The target was DsrC, a sulfur relay protein from the Chromatiaceae. Its binding site spanned helices and adjoining loops, where tryptophan and histidine rings lay among polar and charged side chains.

Target sequence: MINRNDEASMKRTALNNREDEYSGFLDTNGFLIDPVLWHAHLANRMAWRLGVGDLAVAHWRVIERLRTGWLAEGNLPLQRHICRELALGSGCVDKLFGGLVEAWKVAGLPDPGEEARVYMENMEPDDTITG

Starting minibinder, 84 residues: MSMAERLKEKLRELVREEIEKTDDEEEKEELEEMEEEHLEIIEENRNVLLYLGPDSLLGPIARVSERLARKFAKAFEEIKKEEQ

Folding the sequences together gives this model.
């Protein structure tokens, strides 16, 4: 019974907690309220919620870069700097996450403020603007 | 042995040691629940473990036992170096 259903029991628990975890852990703009709550499973759940899908090596390199920059230094990143530093190609955050706001949410970083959100929402990759 | 299996074995070892040090049944239950969930997180991310930062695998442990998190962090770093 329990032995046979360990994996199924785990999935049921995760599904139940997925909605409860997210509803209690996110602010009204969809950002994690406390970065201490973040872990790899929550990141995977956020990625699916946001339509990013599975998180591969390149995603995790961006996630770690975002977390290090913000939590240690308070840096508000530019996409072109992230992509150049990690050698992931122009527009890498758009391609991997759909945008910096999505990457920020998957990385479990708190709401950076209204001005920063607007800036991130309108940030363009350096190669794909009009030129 | 894969990096995922090495991390899982180390986690199991460290949790067992912590359980033996406490008489608090609530703490034992928290450790066991954390262990089960954390083993799943390691497995879920087995192909990207080298690229996970400290908060991705250590935060859940630290909420239950800071001592355990420090021990696991050392093992995680050592295993990462060996796997590179």
């Amino acid at each position: 019974m329990i032995n046979r259903n360990d994996e199924a029991s785990m999935k049921r628990t995760a599904l139940n907690n997925r909605e409860d975890e997210y509803s209690g852990f996110l602010d009204t703009n969809g950002f994690l309220i406390d970065p201490v709550l973040w872990h790899a499973h929550l990141a995977n759940r956020m990625a699916w919620r946001l339509g990013v899908g599975d998180l591969a090596v390149a995603h995790w390199r961006v996630i770690e870069r975002l977390r290090t920059g913000w939590l240690a230094e308070g840096n508000l990143p530019l996409q072109r700097h992230i992509c150049r530093e990690l050698a992931l190609g122009s527009g890498c955050v758009d391609k991997l996450f759909g945008g910096l706001v999505e990457a920020w949410k998957v990385a479990g970083l708190p709401d950076p403020g209204e001005e920063a959100r607007v800036y991130m929402e309108n940030m363009e990759p350096d190669d794909t603007i009009t030129g | 042995m894969s990096m995922a299996e090495r991390l899982k074995e180390k986690l199991r070892e460290l949790v067992r040691e912590e359980i033996e040090k406490t008489d608090d049944e609530e703490e034992k239950e928290e450790l066991e629940e954390m262990e089960e969930e954390h083993l799943e997180i390691i497995e879920e991310n087995r192909n990207v473990l080298l690229y996970l930062g400290p908060d991705s695998l250590l935060g859940p442990i630290a909420r239950v036992s800071e001592r355990l998190a420090r021990k696991f962090a050392k093992a995680f770093e050592e295993i990462k170096k060996e796997e590179q």

All structures and binding changes described here were computational predictions, not experimental observations.

At the start, the binder's second helix met target His41 and Asn44. The following loop lay against target Val57, Trp60, Arg61 and Glu64, and the third helix reached target Trp38, Ala40 and Arg67. Each design was made from, and compared with, the best one so far, called the parent sequence.

## Design 1

E44K/D55T in the binder produced far looser predicted binding than the parent sequence. Binder Glu44 had hydrogen-bonded to target His41 and Asn44, while binder Asp55 had rested on target Trp38 and formed a salt bridge with Arg67. Reversing one charge and removing the other probably undermined both polar anchors, and no reliable binding arrangement emerged.

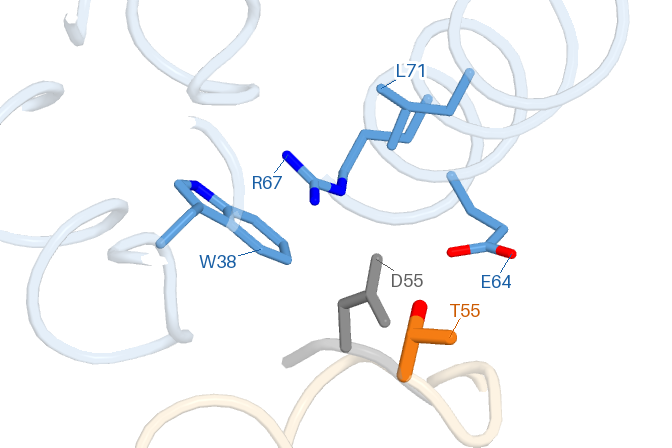
D55T overlaid on the parent pose near target Trp38, Glu64 and Arg67, with the old side chain gray, the new one orange and target residues blue. In every panel, a dashed line is a polar contact in that particular model; the text counts only contacts that most of the models share.

## Design 2

In the model, E44H/Y51F rendered the binder much less sticky toward the target, with no dependable placement. Histidine may have been unable to reproduce the hydrogen bonds from binder Glu44 to target His41 and Asn44. Binder Tyr51, which had lain against target Val57 and Arg61, lost its hydroxyl at the same time.

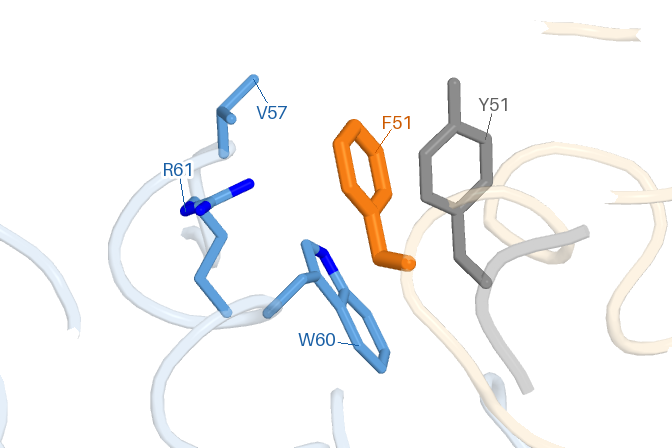
Y51F beside target Val57, Trp60 and Arg61.

## Design 3

E40D/E44P seemed to hurt predicted binding badly, leaving the complex uncertain. Binder Glu40 had made no lasting contact, but proline at position 44 removed the side chain that bonded to target His41 and Asn44. Proline also lacks a backbone amide hydrogen and may have distorted the second helix.

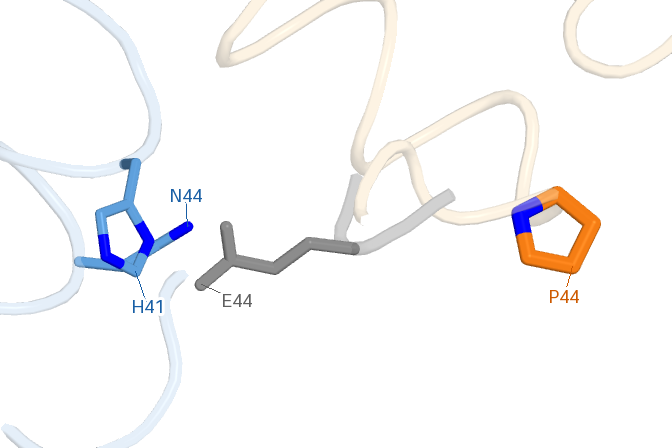
E44P overlaid on the parent pose, with target His41 and Asn44.

## Design 4

E37F/K74E was likely an improvement, according to the prediction. In the binder's second helix, Glu37 had lacked a steady partner, whereas Phe37 settled against target His39. An aromatic ring offers a broad surface to a histidine, which plausibly explained the gain. Binder position 74, in the fifth helix, stayed out of contact, though its effect was not isolated. Both substitutions entered the parent sequence.

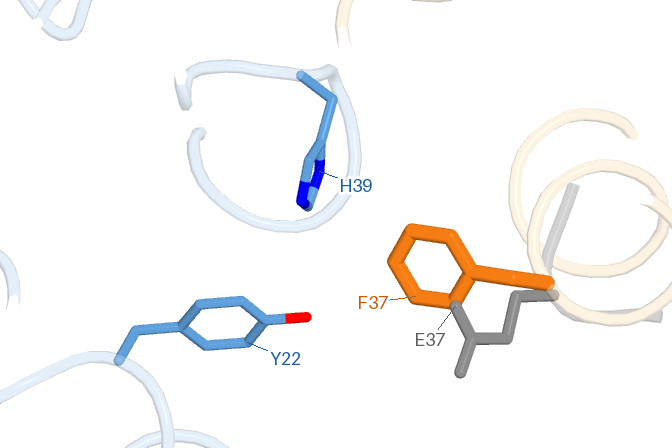
E37F with target Tyr22 and His39.

## Design 5

Compared with the new parent sequence, V48I/Y51D/L52Y/S56F produced much weaker computed binding and no trustworthy complex. Binder Val48 and Leu52 had covered target Trp60, and binder Tyr51 had covered target Val57 and Arg61. Binder Ser56 had shared a backbone hydrogen bond with target Ala40. Larger side chains may have crowded this close fit, while aspartate took away an aromatic surface.

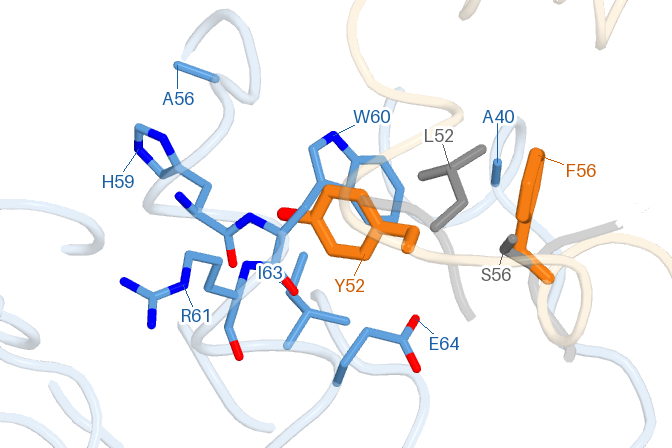
S56F and L52Y overlaid on the parent pose near target Ala40, Trp60, Arg61 and Glu64.

## Design 6

F37Y/N45R/Y51F/D55E made the modelled binder far less sticky, and its position could not be settled. Binder Asn45 had hydrogen-bonded to target Asn44, and binder Asp55 had paired with target Arg67. Longer side chains may have overshot those partners, even where the charge was kept. The binder rings facing target His39 and Val57 also changed, so the cause remained open.

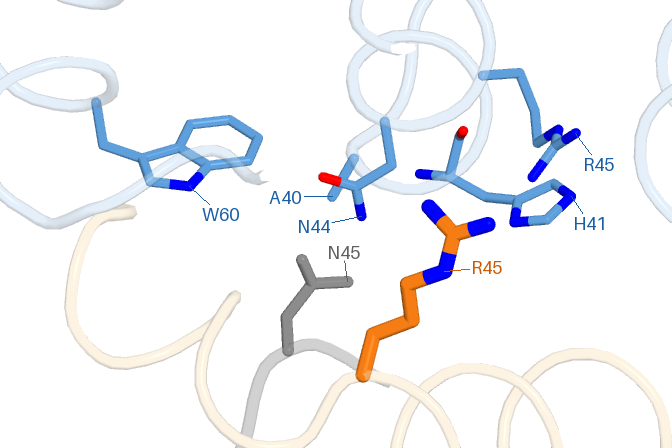
N45R overlaid on the parent pose near target His41, Asn44, Arg45 and Trp60.

## Design 7

V48A/L52M/G59D/R63Q appeared to damage predicted binding severely. Binder Ala48 and Met52 still met target Trp60, while binder positions 59 and 63 only grazed the target before and after. Farther away, binder Glu44 lost its hydrogen bonds to target His41 and Asn44. Altered packing in the loop may have unsettled the neighboring helix.

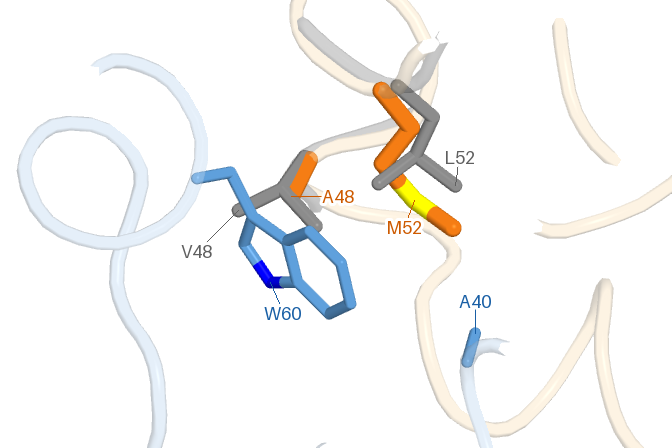
V48A and L52M near target Ala40 and Trp60, with the parent binder overlaid on the new pose.

## Design 8

E27I/E30R/L52Q/G53S was predicted to be an improvement. Binder Ser53 kept glycine's backbone hydrogen bond to target Glu64 and added one through its hydroxyl, a good donor for a carboxylate. Binder Gln52 lay on target Trp60 as leucine had, and binder positions 27 and 30 remained out of contact.

Elsewhere, binder Phe37, Glu40 and Val48 gained packing against target Arg18, Leu15 and Ala56, respectively. The added hydrogen bond and wider footprint may both have helped, but no substitution was tested alone. All four were carried into the parent sequence.

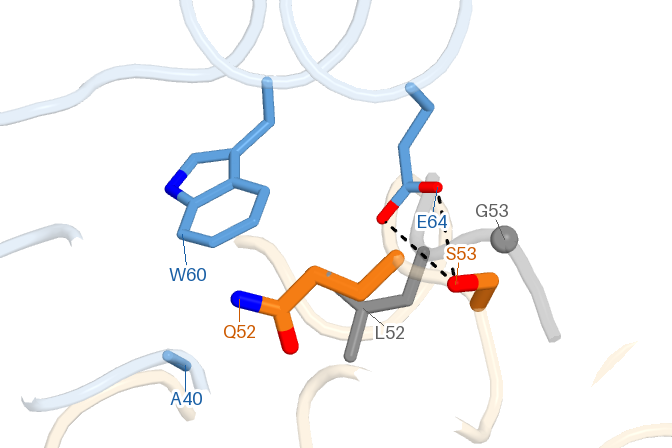
L52Q and G53S with target Ala40, Trp60 and Glu64.

## Design 9

I19L/A62V produced far looser predicted binding than the updated parent sequence. Neither position, in the binder's first and fourth helices, held a steady target contact before or after. Yet binder Phe37 lost target Leu15 and Arg18, and binder Glu40 also came off Leu15, suggesting that a change within the binder had spread to the interface.

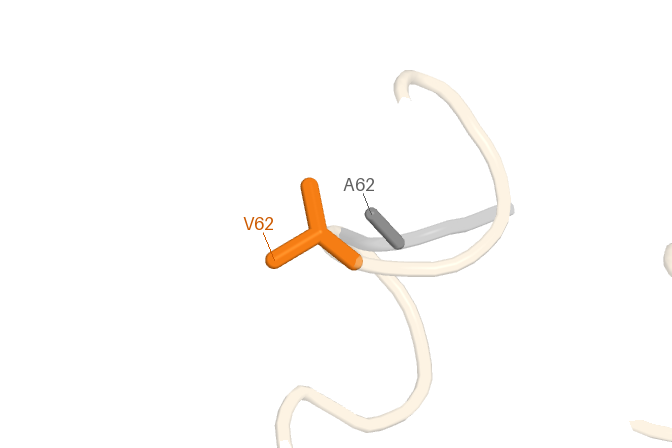
A62V, with no target residue close enough to draw.

## Design 10

M1P/N47E left the modelled binder about as sticky as before. The binder's first residue stayed out of contact, and its loop residue 47 gave up only a glancing touch on target Val57. Binder Val48 also lost its packing on target Ala56, apparently at little cost. The parent sequence was retained.

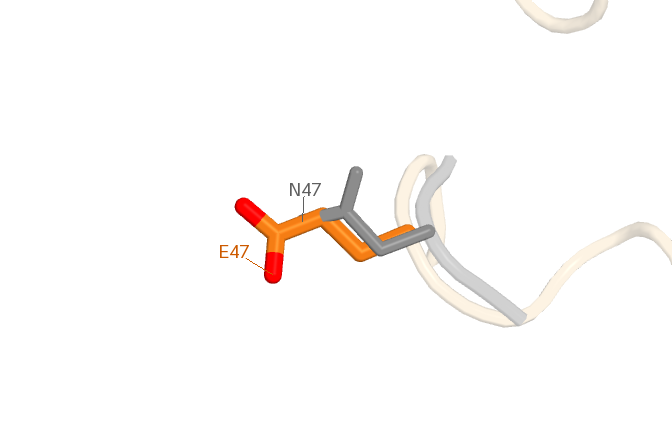
N47E, with no target residue near enough to show.

## Design 11

A62V/E66K seemed very harmful to computed binding, yielding no credible complex. Neither binder Ala62 nor Glu66 had steadily engaged the target, so direct contacts did not explain the result. Valine is bulkier than alanine and less suited to helices, and may have disturbed the fold.

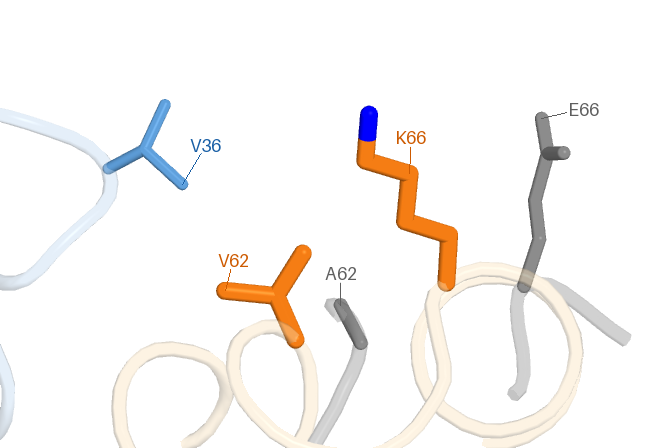
A62V and E66K with target Val36.

## Design 12

E40I/Y51F/D55S/G59K was likely a major setback, with no convincing complex predicted. Binder Glu40 by now lay against target Ala14 and Leu15 and hydrogen-bonded to the Leu15 backbone, which an isoleucine side chain cannot do. Serine at binder position 55 removed a negative charge near target Glu64, but also the means to form a salt bridge with Arg67. Either loss, or the other two substitutions, could have contributed.

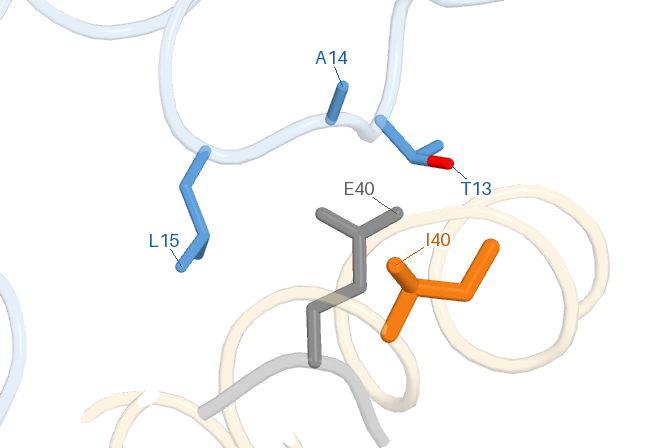
E40I overlaid on the parent pose beside target Thr13, Ala14 and Leu15.

## Design 13

Relative to the parent sequence, M1P/T22V produced much looser modelled binding. Both binder loop positions stayed off the target, but the binder shifted. Its Phe37 and Glu40 lost target Leu15, and its Val48 lost target Ala56. Since M1P had been tolerated in design 10, suspicion fell on T22V, which removed a hydroxyl that may have supported the loop.

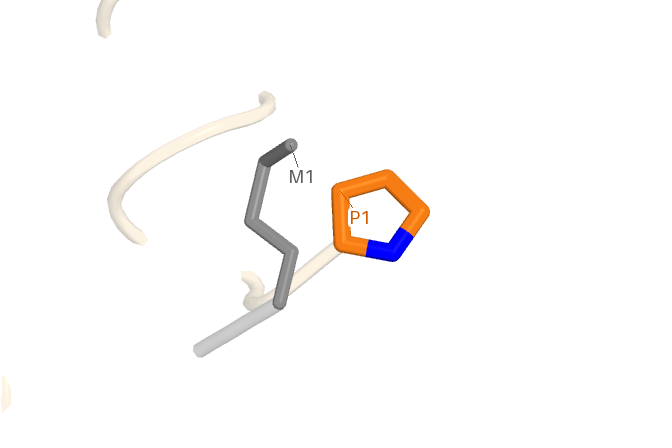
M1P, with no target residue within drawing range.

## Design 14

T22V/A62V rendered the binder far less sticky in the prediction, and it could not be placed reliably. Neither original residue had a stable target partner. Each substitution had already appeared in a poor design, which suggested an indirect effect on the binder's shape.

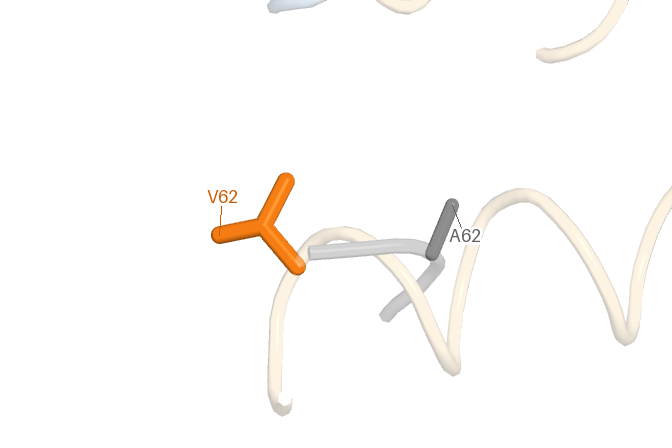
A62V overlaid on the parent pose, with no target residue nearby to draw.

## Design 15

E36Y/S56I seemed to weaken predicted binding sharply, leaving the docking unresolved. Binder Glu36 had been outside the interface, but binder Ser56 had nestled against target Trp38 and bonded backbone to backbone with Ala40. Isoleucine, like phenylalanine in design 5, may have been too large for that close approach.

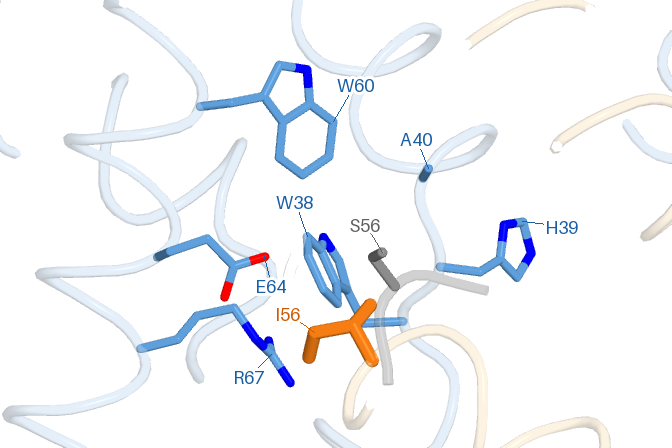
S56I overlaid on the parent pose near target Trp38, His39, Ala40 and Trp60.

## Design 16

T22V/E77I was computed to be a large setback. Neither position engaged the target before or after, yet the binder moved. Its Ile41 lost target His39, and its Ser53 lost the hydrogen bonds to target Glu64. This again fitted a structural role for binder Thr22, although the fifth-helix substitution could also have mattered.

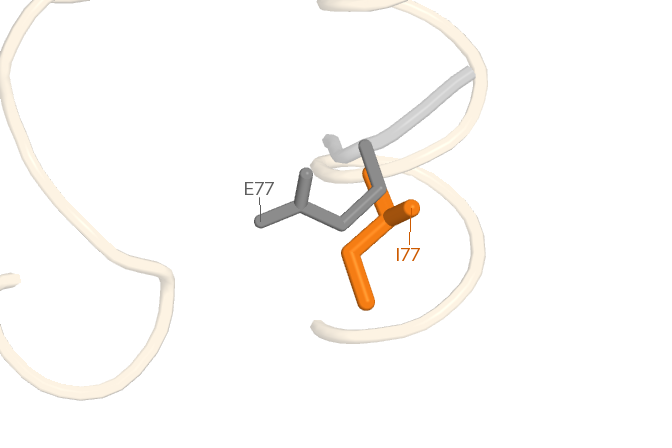
E77I, with no target residue close enough to show.

## Design 17

E40Q/I41Q/S53R/G59Y produced far weaker predicted binding than the parent sequence, with no well-defined complex. Binder Ile41 had supplied a nonpolar surface to target His39 and His41, which glutamine probably matched poorly. Arginine at binder position 53 offered a charge complementary to target Glu64, but may not have fitted where serine had. The four effects could not be separated.

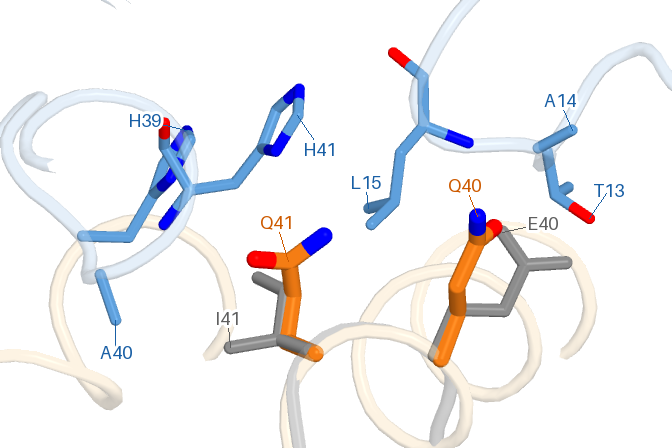
I41Q and E40Q overlaid on the parent pose near target Ala14, Leu15, His39 and His41.

## Design 18

Y51F/G59L made the modelled binder much less sticky. Binder Phe51 still lay on target Val57 and Arg61, and binder Leu59 pressed against target Val36, which glycine had only brushed. These contacts did not explain the drop. The missing tyrosine hydroxyl may have mattered, or the loop may have needed glycine's backbone freedom.

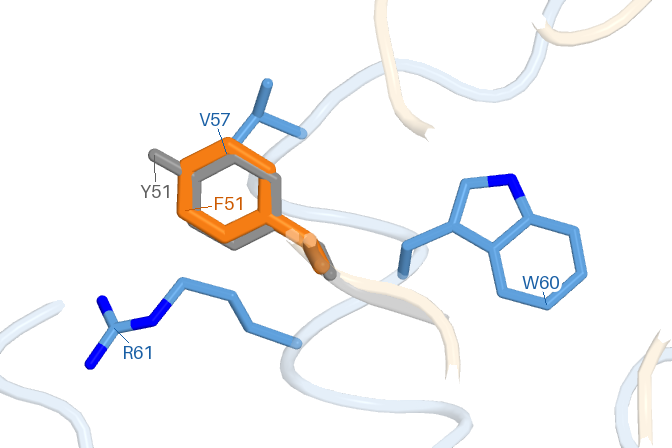
Y51F with target Val57, Trp60 and Arg61.

## Final design

Design 8 was the best overall, with far better predicted binding than the start. It carried E27I/E30R/E37F/L52Q/G53S/K74E.

Final sequence: MSMAERLKEKLRELVREEIEKTDDEEIKERLEEMEEFHLEIIEENRNVLLYQSPDSLLGPIARVSERLARKFAEAFEEIKKEEQ

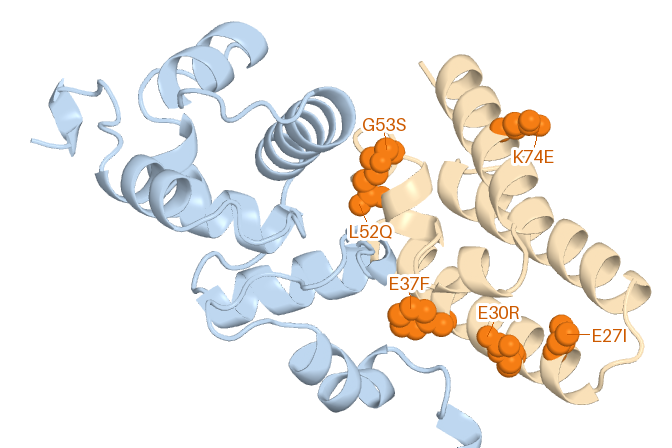
The final complex, with the target pale blue, the binder pale orange and side chains that differ from the start as orange spheres.

## What DsrC wanted from a binder

Along the binder's second helix, the predictions favored an aromatic ring at 37 against target Leu15, Arg18, His39 and His41. Nonpolar binder residues flanked it, Met34 on target Arg18 and Ile41 on the two histidines. Hydrogen bonds came from binder Glu40 to the target's Leu15 backbone, binder Glu44 to target His41 and Asn44, and binder Asn45 to target Asn44.

Beyond that helix, they favored binder Val48 and Gln52 over target Trp60, tyrosine at 51 against target Val57 and Arg61, and a small hydrogen-bond donor at 53 for target Glu64. A short acid at binder position 55 paired with target Arg67, a small residue at 56 approached target Trp38 and Ala40, and binder Pro60 rested on target His39.

The predictions argued against replacing binder Glu44, Tyr51, Asp55 or Gly59, adding bulk at 56, or placing valine at 22 or 62, even though those last two positions lay outside the interface. Because every design combined substitutions, these preferences were inferred from recurring patterns and contacts rather than isolated effects.